Biochemist: The target is a bacterial DRTGG domain-containing protein: MVLKDVLALLDGELLTPASPPEVVFPKVFASDLMSDVLTSAEPGSLLLTGLANSHVVCTCSVADLTGVVFVQGKRPAPDVVSEAQSKNLPLIATKMTMFEACSRIAGFIQGGGHAHR

The starting minibinder is: SPARRAEPMNDLVKLLAGMARGEEDREVIKEVIKLAIAKGREGSLEAKRRALRVIRNSNLDYDTKGTLRVLLREVRRENAENAEAALKKYLGQ

Structural biologist: All structures and effects here are computed predictions, with no experimental confirmation.

Biochemist: Binder Gly66, in helix 4, grazes target Ser35. Does Gly66 to Lys impair binding?

Structural biologist: Yes, predicted binding is severely impaired, so the starting design remains the current lead. No reliable bound arrangement emerges, perhaps because lysine has too little room.

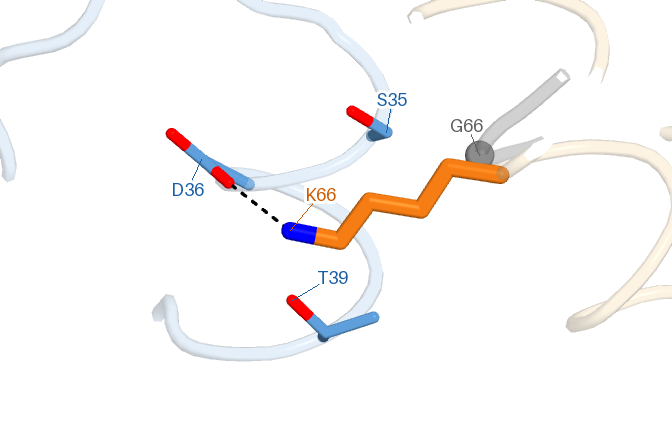
Gly66 to Lys, with the old residue gray, the new orange, and target Ser35, Asp36 and Thr39 blue. Only one of the repeated predictions is pictured each time, with dashes for its possible hydrogen bonds; the text counts only contacts that most of the models share.

Biochemist: In binder helix 1, Leu15 rests against target His55, and the Gly18 backbone hydrogen-bonds to it. Binder Tyr62 contacts target Leu33. How would you classify binding with Leu15 to Phe, Gly18 to Pro and Tyr62 to Phe?

Structural biologist: Decreased in the prediction, with placement uncertain. Proline may distort the helix, but the substitutions cannot be separated.

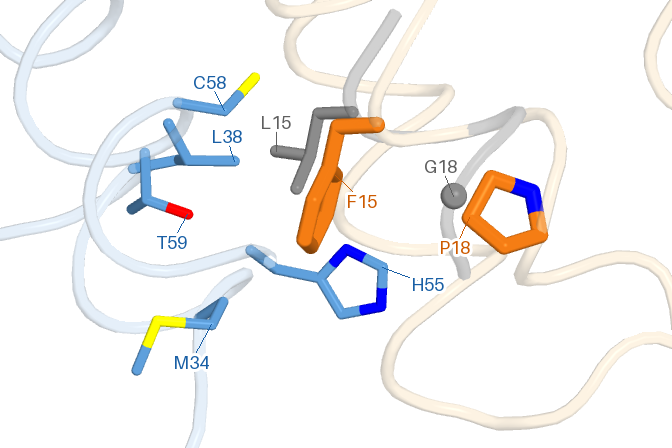
Leu15 to Phe and Gly18 to Pro, near target Met34, His55 and Cys58.

Biochemist: Binder Asp63, in helix 4, lies against target Leu33 and Met34, hydrogen-bonding to Ser35 and the backbones of Met34 and Ser35. Does Asp63 to Val disrupt association?

Structural biologist: Yes, modelled association is badly disrupted, leaving no dependable complex. Aspartate probably caps the start of a target helix, which valine cannot do.

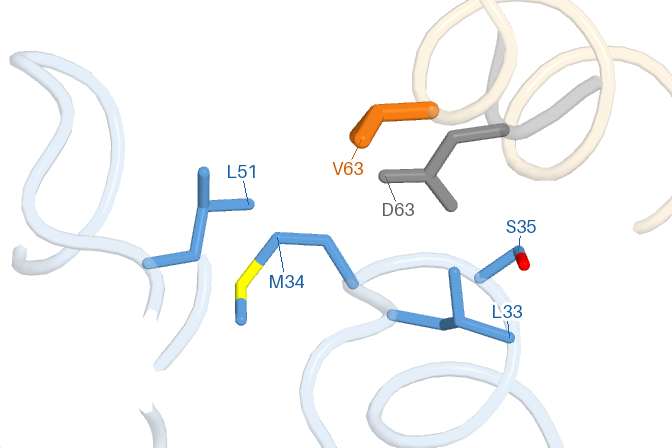
Asp63 to Val, near target Leu33, Met34 and Ser35.

Biochemist: What consequence does Asp63 to Met have at that same hydrogen-bonding site?

Structural biologist: Predicted binding becomes much weaker, with no settled orientation. A flexible hydrophobic side chain apparently cannot replace the carboxylate either.

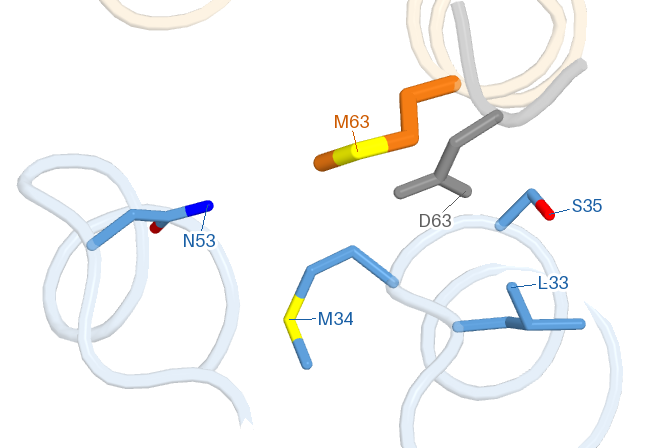
Asp63 to Met, near target Leu33, Met34 and Ser35.

Biochemist: Binder Asp11 hydrogen-bonds to target Ser61, while binder Leu15 and Met19 contact target His55. Do Asp11 to Leu, Leu15 to Ile and Met19 to Ser favour binding?

Structural biologist: They are predicted to disfavour it. The docking is uncertain, though losing a hydrogen-bonding group and altering helix 1's packing could both contribute.

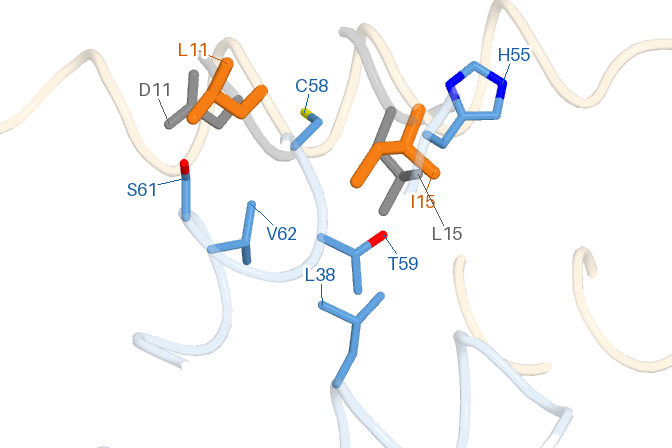
Leu15 to Ile and Asp11 to Leu, near target His55, Cys58 and Ser61.

Biochemist: Binder Ile33, in helix 2, has no consistent target contact. What's the likely effect of Ile33 to Val?

Structural biologist: Likely no real change in predicted binding. Valine also stays off the interface, and the substitution is not kept.

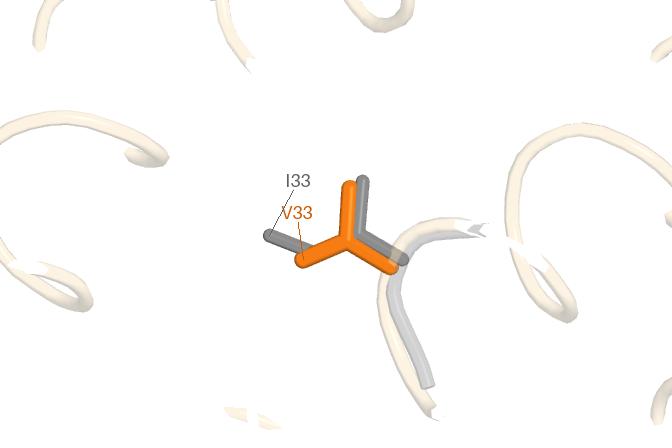
Ile33 to Val, with no target residue close enough to draw.

Biochemist: Binder Val70, in helix 4, brushes target Thr39. Does Val70 to Thr impair binding?

Structural biologist: Yes, computed binding is impaired, and the complex is poorly defined. Threonine is similar in shape but carries a hydroxyl, suggesting this spot prefers a nonpolar group.

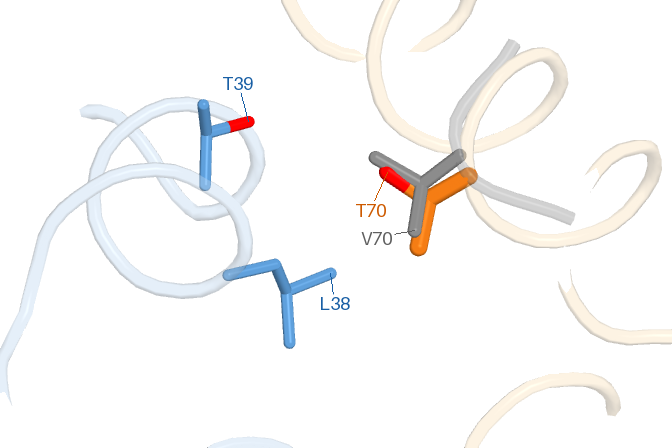
Val70 to Thr, near target Leu38 and Thr39.

Biochemist: Binder Lys14 contacts target Cys58 and forms a salt bridge with Glu83. How does Lys14 to Ile fare alongside Asp11 to Tyr, Asp63 to Val and Gly66 to Ser, at the sites facing target Ser61 and Ser35?

Structural biologist: Predicted binding is greatly decreased, without a credible placement. Asp63 to Val was very damaging alone and could suffice to explain this.

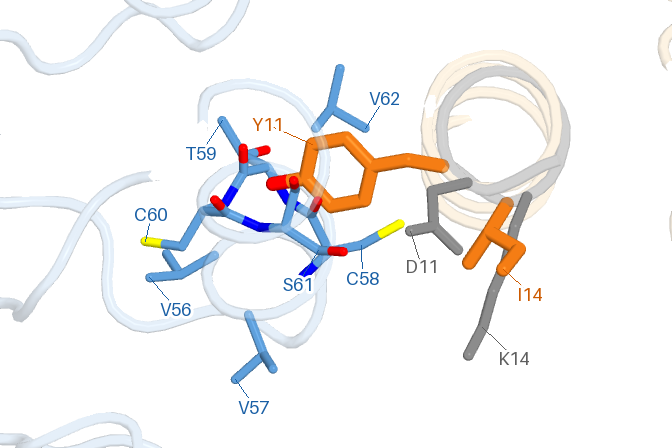
Asp11 to Tyr and Lys14 to Ile, overlaid on the earlier pose near target Cys58 and Ser61.

Biochemist: Does Asp63 to Ala, trimming the side chain that bonds to target Met34 and Ser35, disrupt association?

Structural biologist: Yes, severely in the prediction, and no clear complex emerges. Since even a small replacement suffers, lost hydrogen bonds seem a better explanation than crowding.

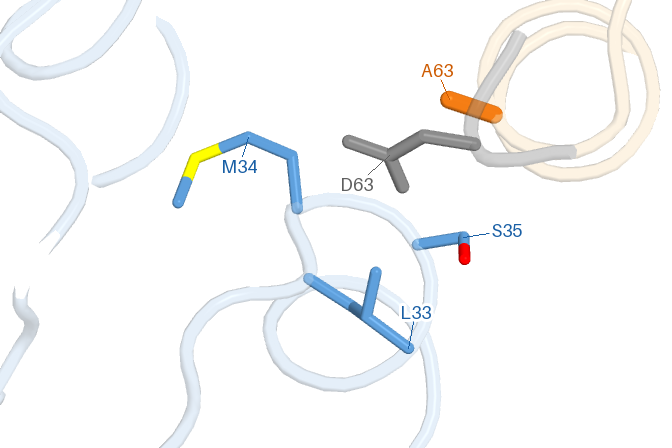
Asp63 to Ala, near target Leu33, Met34 and Ser35.

Biochemist: Binder Leu12 skims target Leu38 and Val62. What follows from Leu12 to Ala, together with Leu15 to Phe, Tyr62 to Ile and Gly66 to Met, which face target His55, Leu33 and Ser35 respectively?

Structural biologist: Modelled binding becomes far weaker, with unreliable geometry. The variant may remove packing in some places while crowding others.

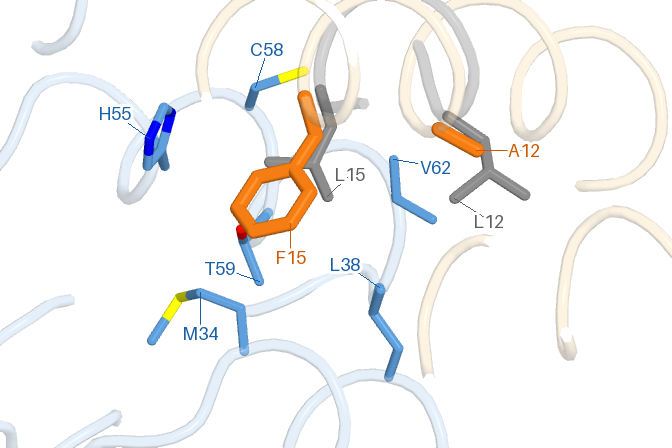
Leu15 to Phe and Leu12 to Ala, overlaid on the earlier pose near target Leu38, His55 and Val62.

Biochemist: Binder Pro8, in helix 1, lightly touches target Val62. Does Pro8 to Lys favour or disfavour binding?

Structural biologist: It strongly favours predicted binding, and this variant becomes the current lead. Binder Lys8 and Arg4 both gain salt bridges to target Asp64, and binder Asp11 gains one to target Lys87. Lysine probably complements the nearby acid, while removing proline may steady the helix.

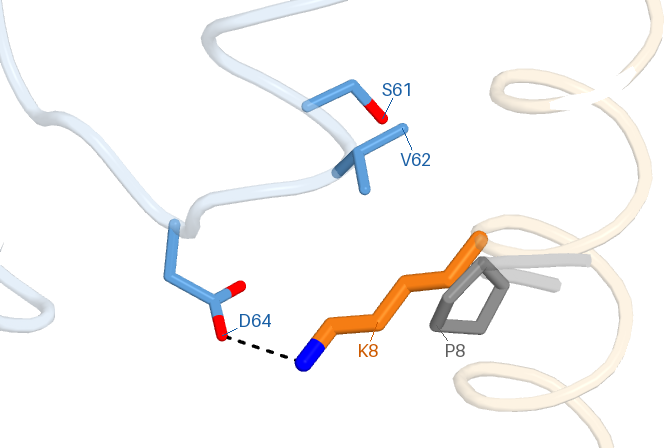
Pro8 to Lys, near target Ser61, Val62 and Asp64.

Biochemist: Besides that bridge, binder Arg4 hydrogen-bonds to the target's Ser61 backbone. Binder Glu7 grazes that serine, and binder Arg73 grazes target Leu38 and Thr39. What's the likely effect of Arg4 to Lys, Glu7 to Tyr and Arg73 to Leu?

Structural biologist: Likely a large loss in computed binding. Lys4 keeps the bridge but loses the hydrogen bond, Tyr7 only brushes target Ser61 and Lys87, and Leu73 makes no lasting contact. Binder Lys8 gains packing and a backbone hydrogen bond with target Val62, so the contacts do not fully explain the drop.

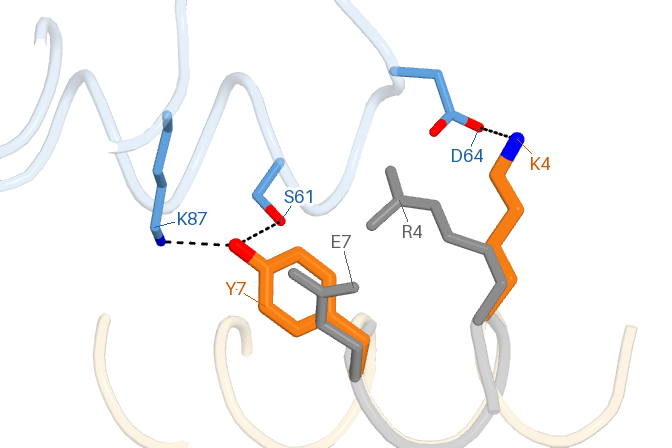
Arg4 to Lys and Glu7 to Tyr, near target Ser61, Asp64 and Lys87.

Biochemist: Binder Glu7 borders target Ser61, Leu12 borders target Leu38 and Val62, and Leu15 contacts target His55. Do Glu7 to Arg, Leu12 to Lys and Leu15 to Arg impair binding?

Structural biologist: Yes, predicted binding falls sharply, and the binder cannot be placed reliably. Burying charges where leucines sat is a plausible cause.

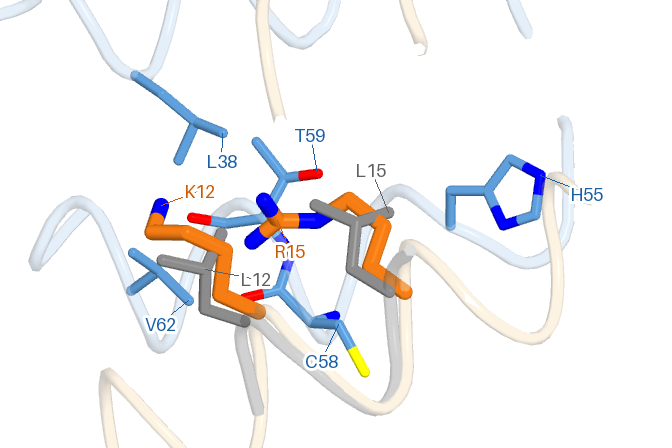
Leu15 to Arg and Leu12 to Lys, overlaid on the earlier pose near target Leu38, His55 and Val62.

Biochemist: With Leu15 to Phe alone, against target His55, is binding increased, decreased or unchanged?

Structural biologist: Greatly decreased, by prediction. Phe15 reaches target Met34, His55 and Cys58, but binder Met19 loses its contact with His55. The ring may disturb the neighbouring fit despite touching more of the target.

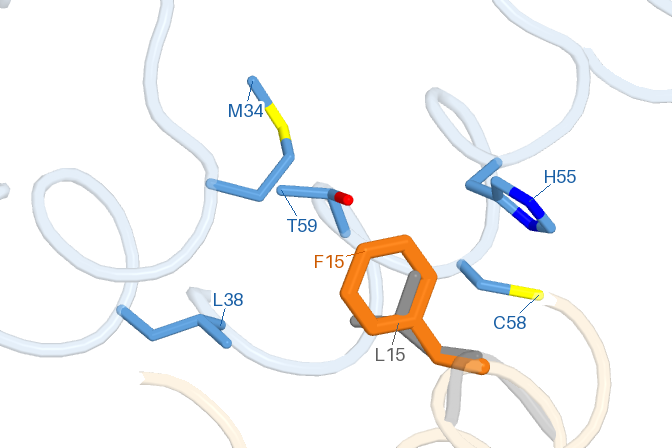
Leu15 to Phe, near target Met34, His55 and Cys58.

Biochemist: Take Leu12 to Glu, Lys14 to Arg, Leu15 to Phe and Asp63 to Ser, whose original residues meet target Val62, Glu83, His55 and Ser35 respectively. Is association disrupted?

Structural biologist: Yes, modelled association suffers heavily, with no trustworthy arrangement. Phe15 and the loss of Asp63 were each costly alone, so this says little about the other substitutions.

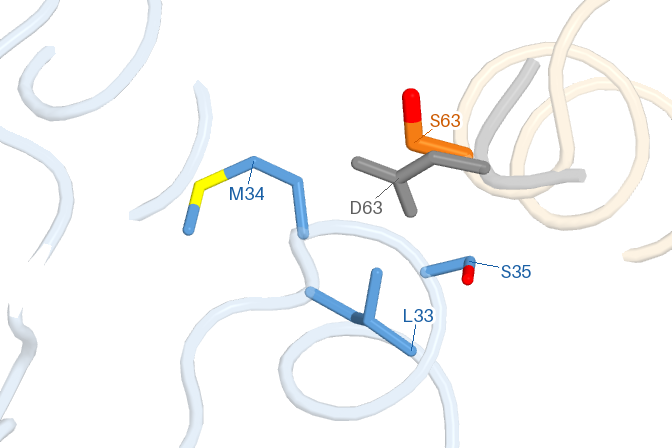
Asp63 to Ser, overlaid on the earlier pose near target Leu33, Met34 and Ser35.

Biochemist: Binder Lys48, in helix 3, makes no stable target contact. What consequence does Lys48 to Arg have?

Structural biologist: Essentially none for predicted binding, so it is not kept. Arg48 also stays clear. Binder Arg4 gains a hydrogen bond to target Ser61, and binder Asp11 meets target Cys58, without evident benefit.

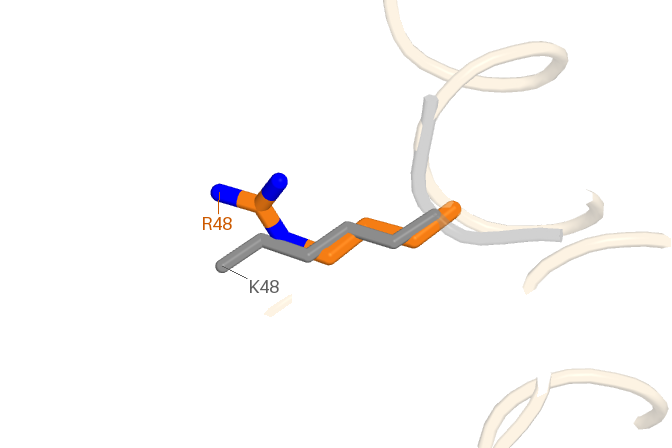
Lys48 to Arg, with no target residue close enough to draw.

Biochemist: Binder Thr67, in helix 4, skims target Ser35 and Leu38, while binder Asn82 in helix 5 and the terminal Gln93 lack regular contacts. Do Thr67 to Val, Asn82 to Asp and Gln93 to Asn favour binding?

Structural biologist: They favour it in the prediction, and all join the current lead. Val67 nestles against target Met34, Ser35 and Leu38, while the others remain uninvolved. Exchanging a hydroxyl for a methyl probably suits this largely nonpolar patch, though no variant isolates it.

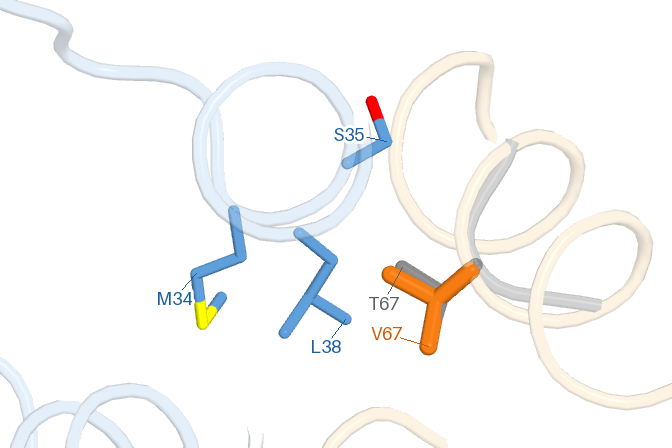
Thr67 to Val, near target Met34, Ser35 and Leu38.

Biochemist: Binder Arg73 now just brushes target Leu38. Binder Leu68 and Glu74 in helix 4 and Lys88 in helix 5 have no persistent contact. What's the likely effect of Leu68 to Ala, Arg73 to Pro, Glu74 to Lys and Lys88 to Arg?

Structural biologist: Likely a gain in computed binding, and all are kept. None of the new residues engages the target steadily, but binder Glu7 gains a salt bridge to target Lys87, and binder Leu15 now meets target Thr59. The binder may seat itself differently, though the contacts do not reveal which substitution matters.

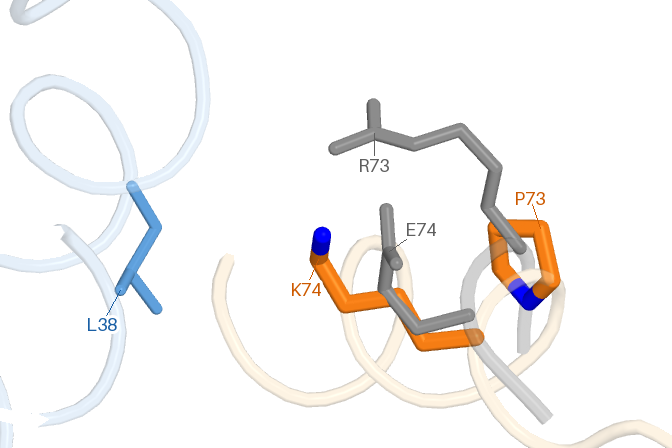
Arg73 to Pro and Glu74 to Lys, near target Leu38.

Biochemist: Which design is best overall?

Structural biologist: That variant, which has a confidently modelled interface and is predicted to bind far better than the start: SPARRAEKMNDLVKLLAGMARGEEDREVIKEVIKLAIAKGREGSLEAKRRALRVIRNSNLDYDTKGVARVLLPKVRRENAEDAEAALRKYLGN

It carries Pro8 to Lys, Thr67 to Val, Leu68 to Ala, Arg73 to Pro, Glu74 to Lys, Asn82 to Asp, Lys88 to Arg and Gln93 to Asn.

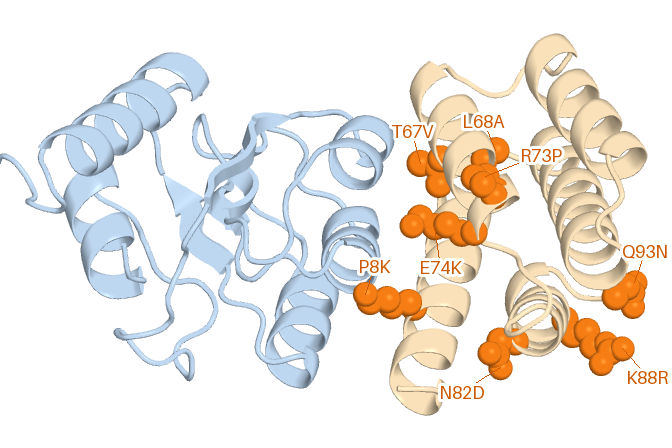
The whole final complex, with the target pale blue, the binder pale orange and side chains differing from the start as orange spheres.

Biochemist: So what does this target want from a binder?

Structural biologist: The predictions favour an interface carried by binder helices 1 and 4. Helix 1 supplies complementary charges: Arg4 and Lys8 for target Asp64, Glu7 and Asp11 for target Lys87, and Lys14 for target Glu83. It also supplies moderately sized hydrophobic groups: Leu12 against target Val62, and Leu15 and Met19 around target His55, which bonds to the binder's Gly18 backbone.

In helix 4, they favour Asp63 for hydrogen bonds to target Met34 and Ser35, with Tyr62 against target Leu33 and valines at 67 and 70 against target Leu38.

They argue against replacing binder Asp63, putting lysine's bulk at 66, an aromatic ring at 15 or a hydroxyl at 70. Charges at 12 and 15 also look unfavourable, although that evidence comes only from combined substitutions.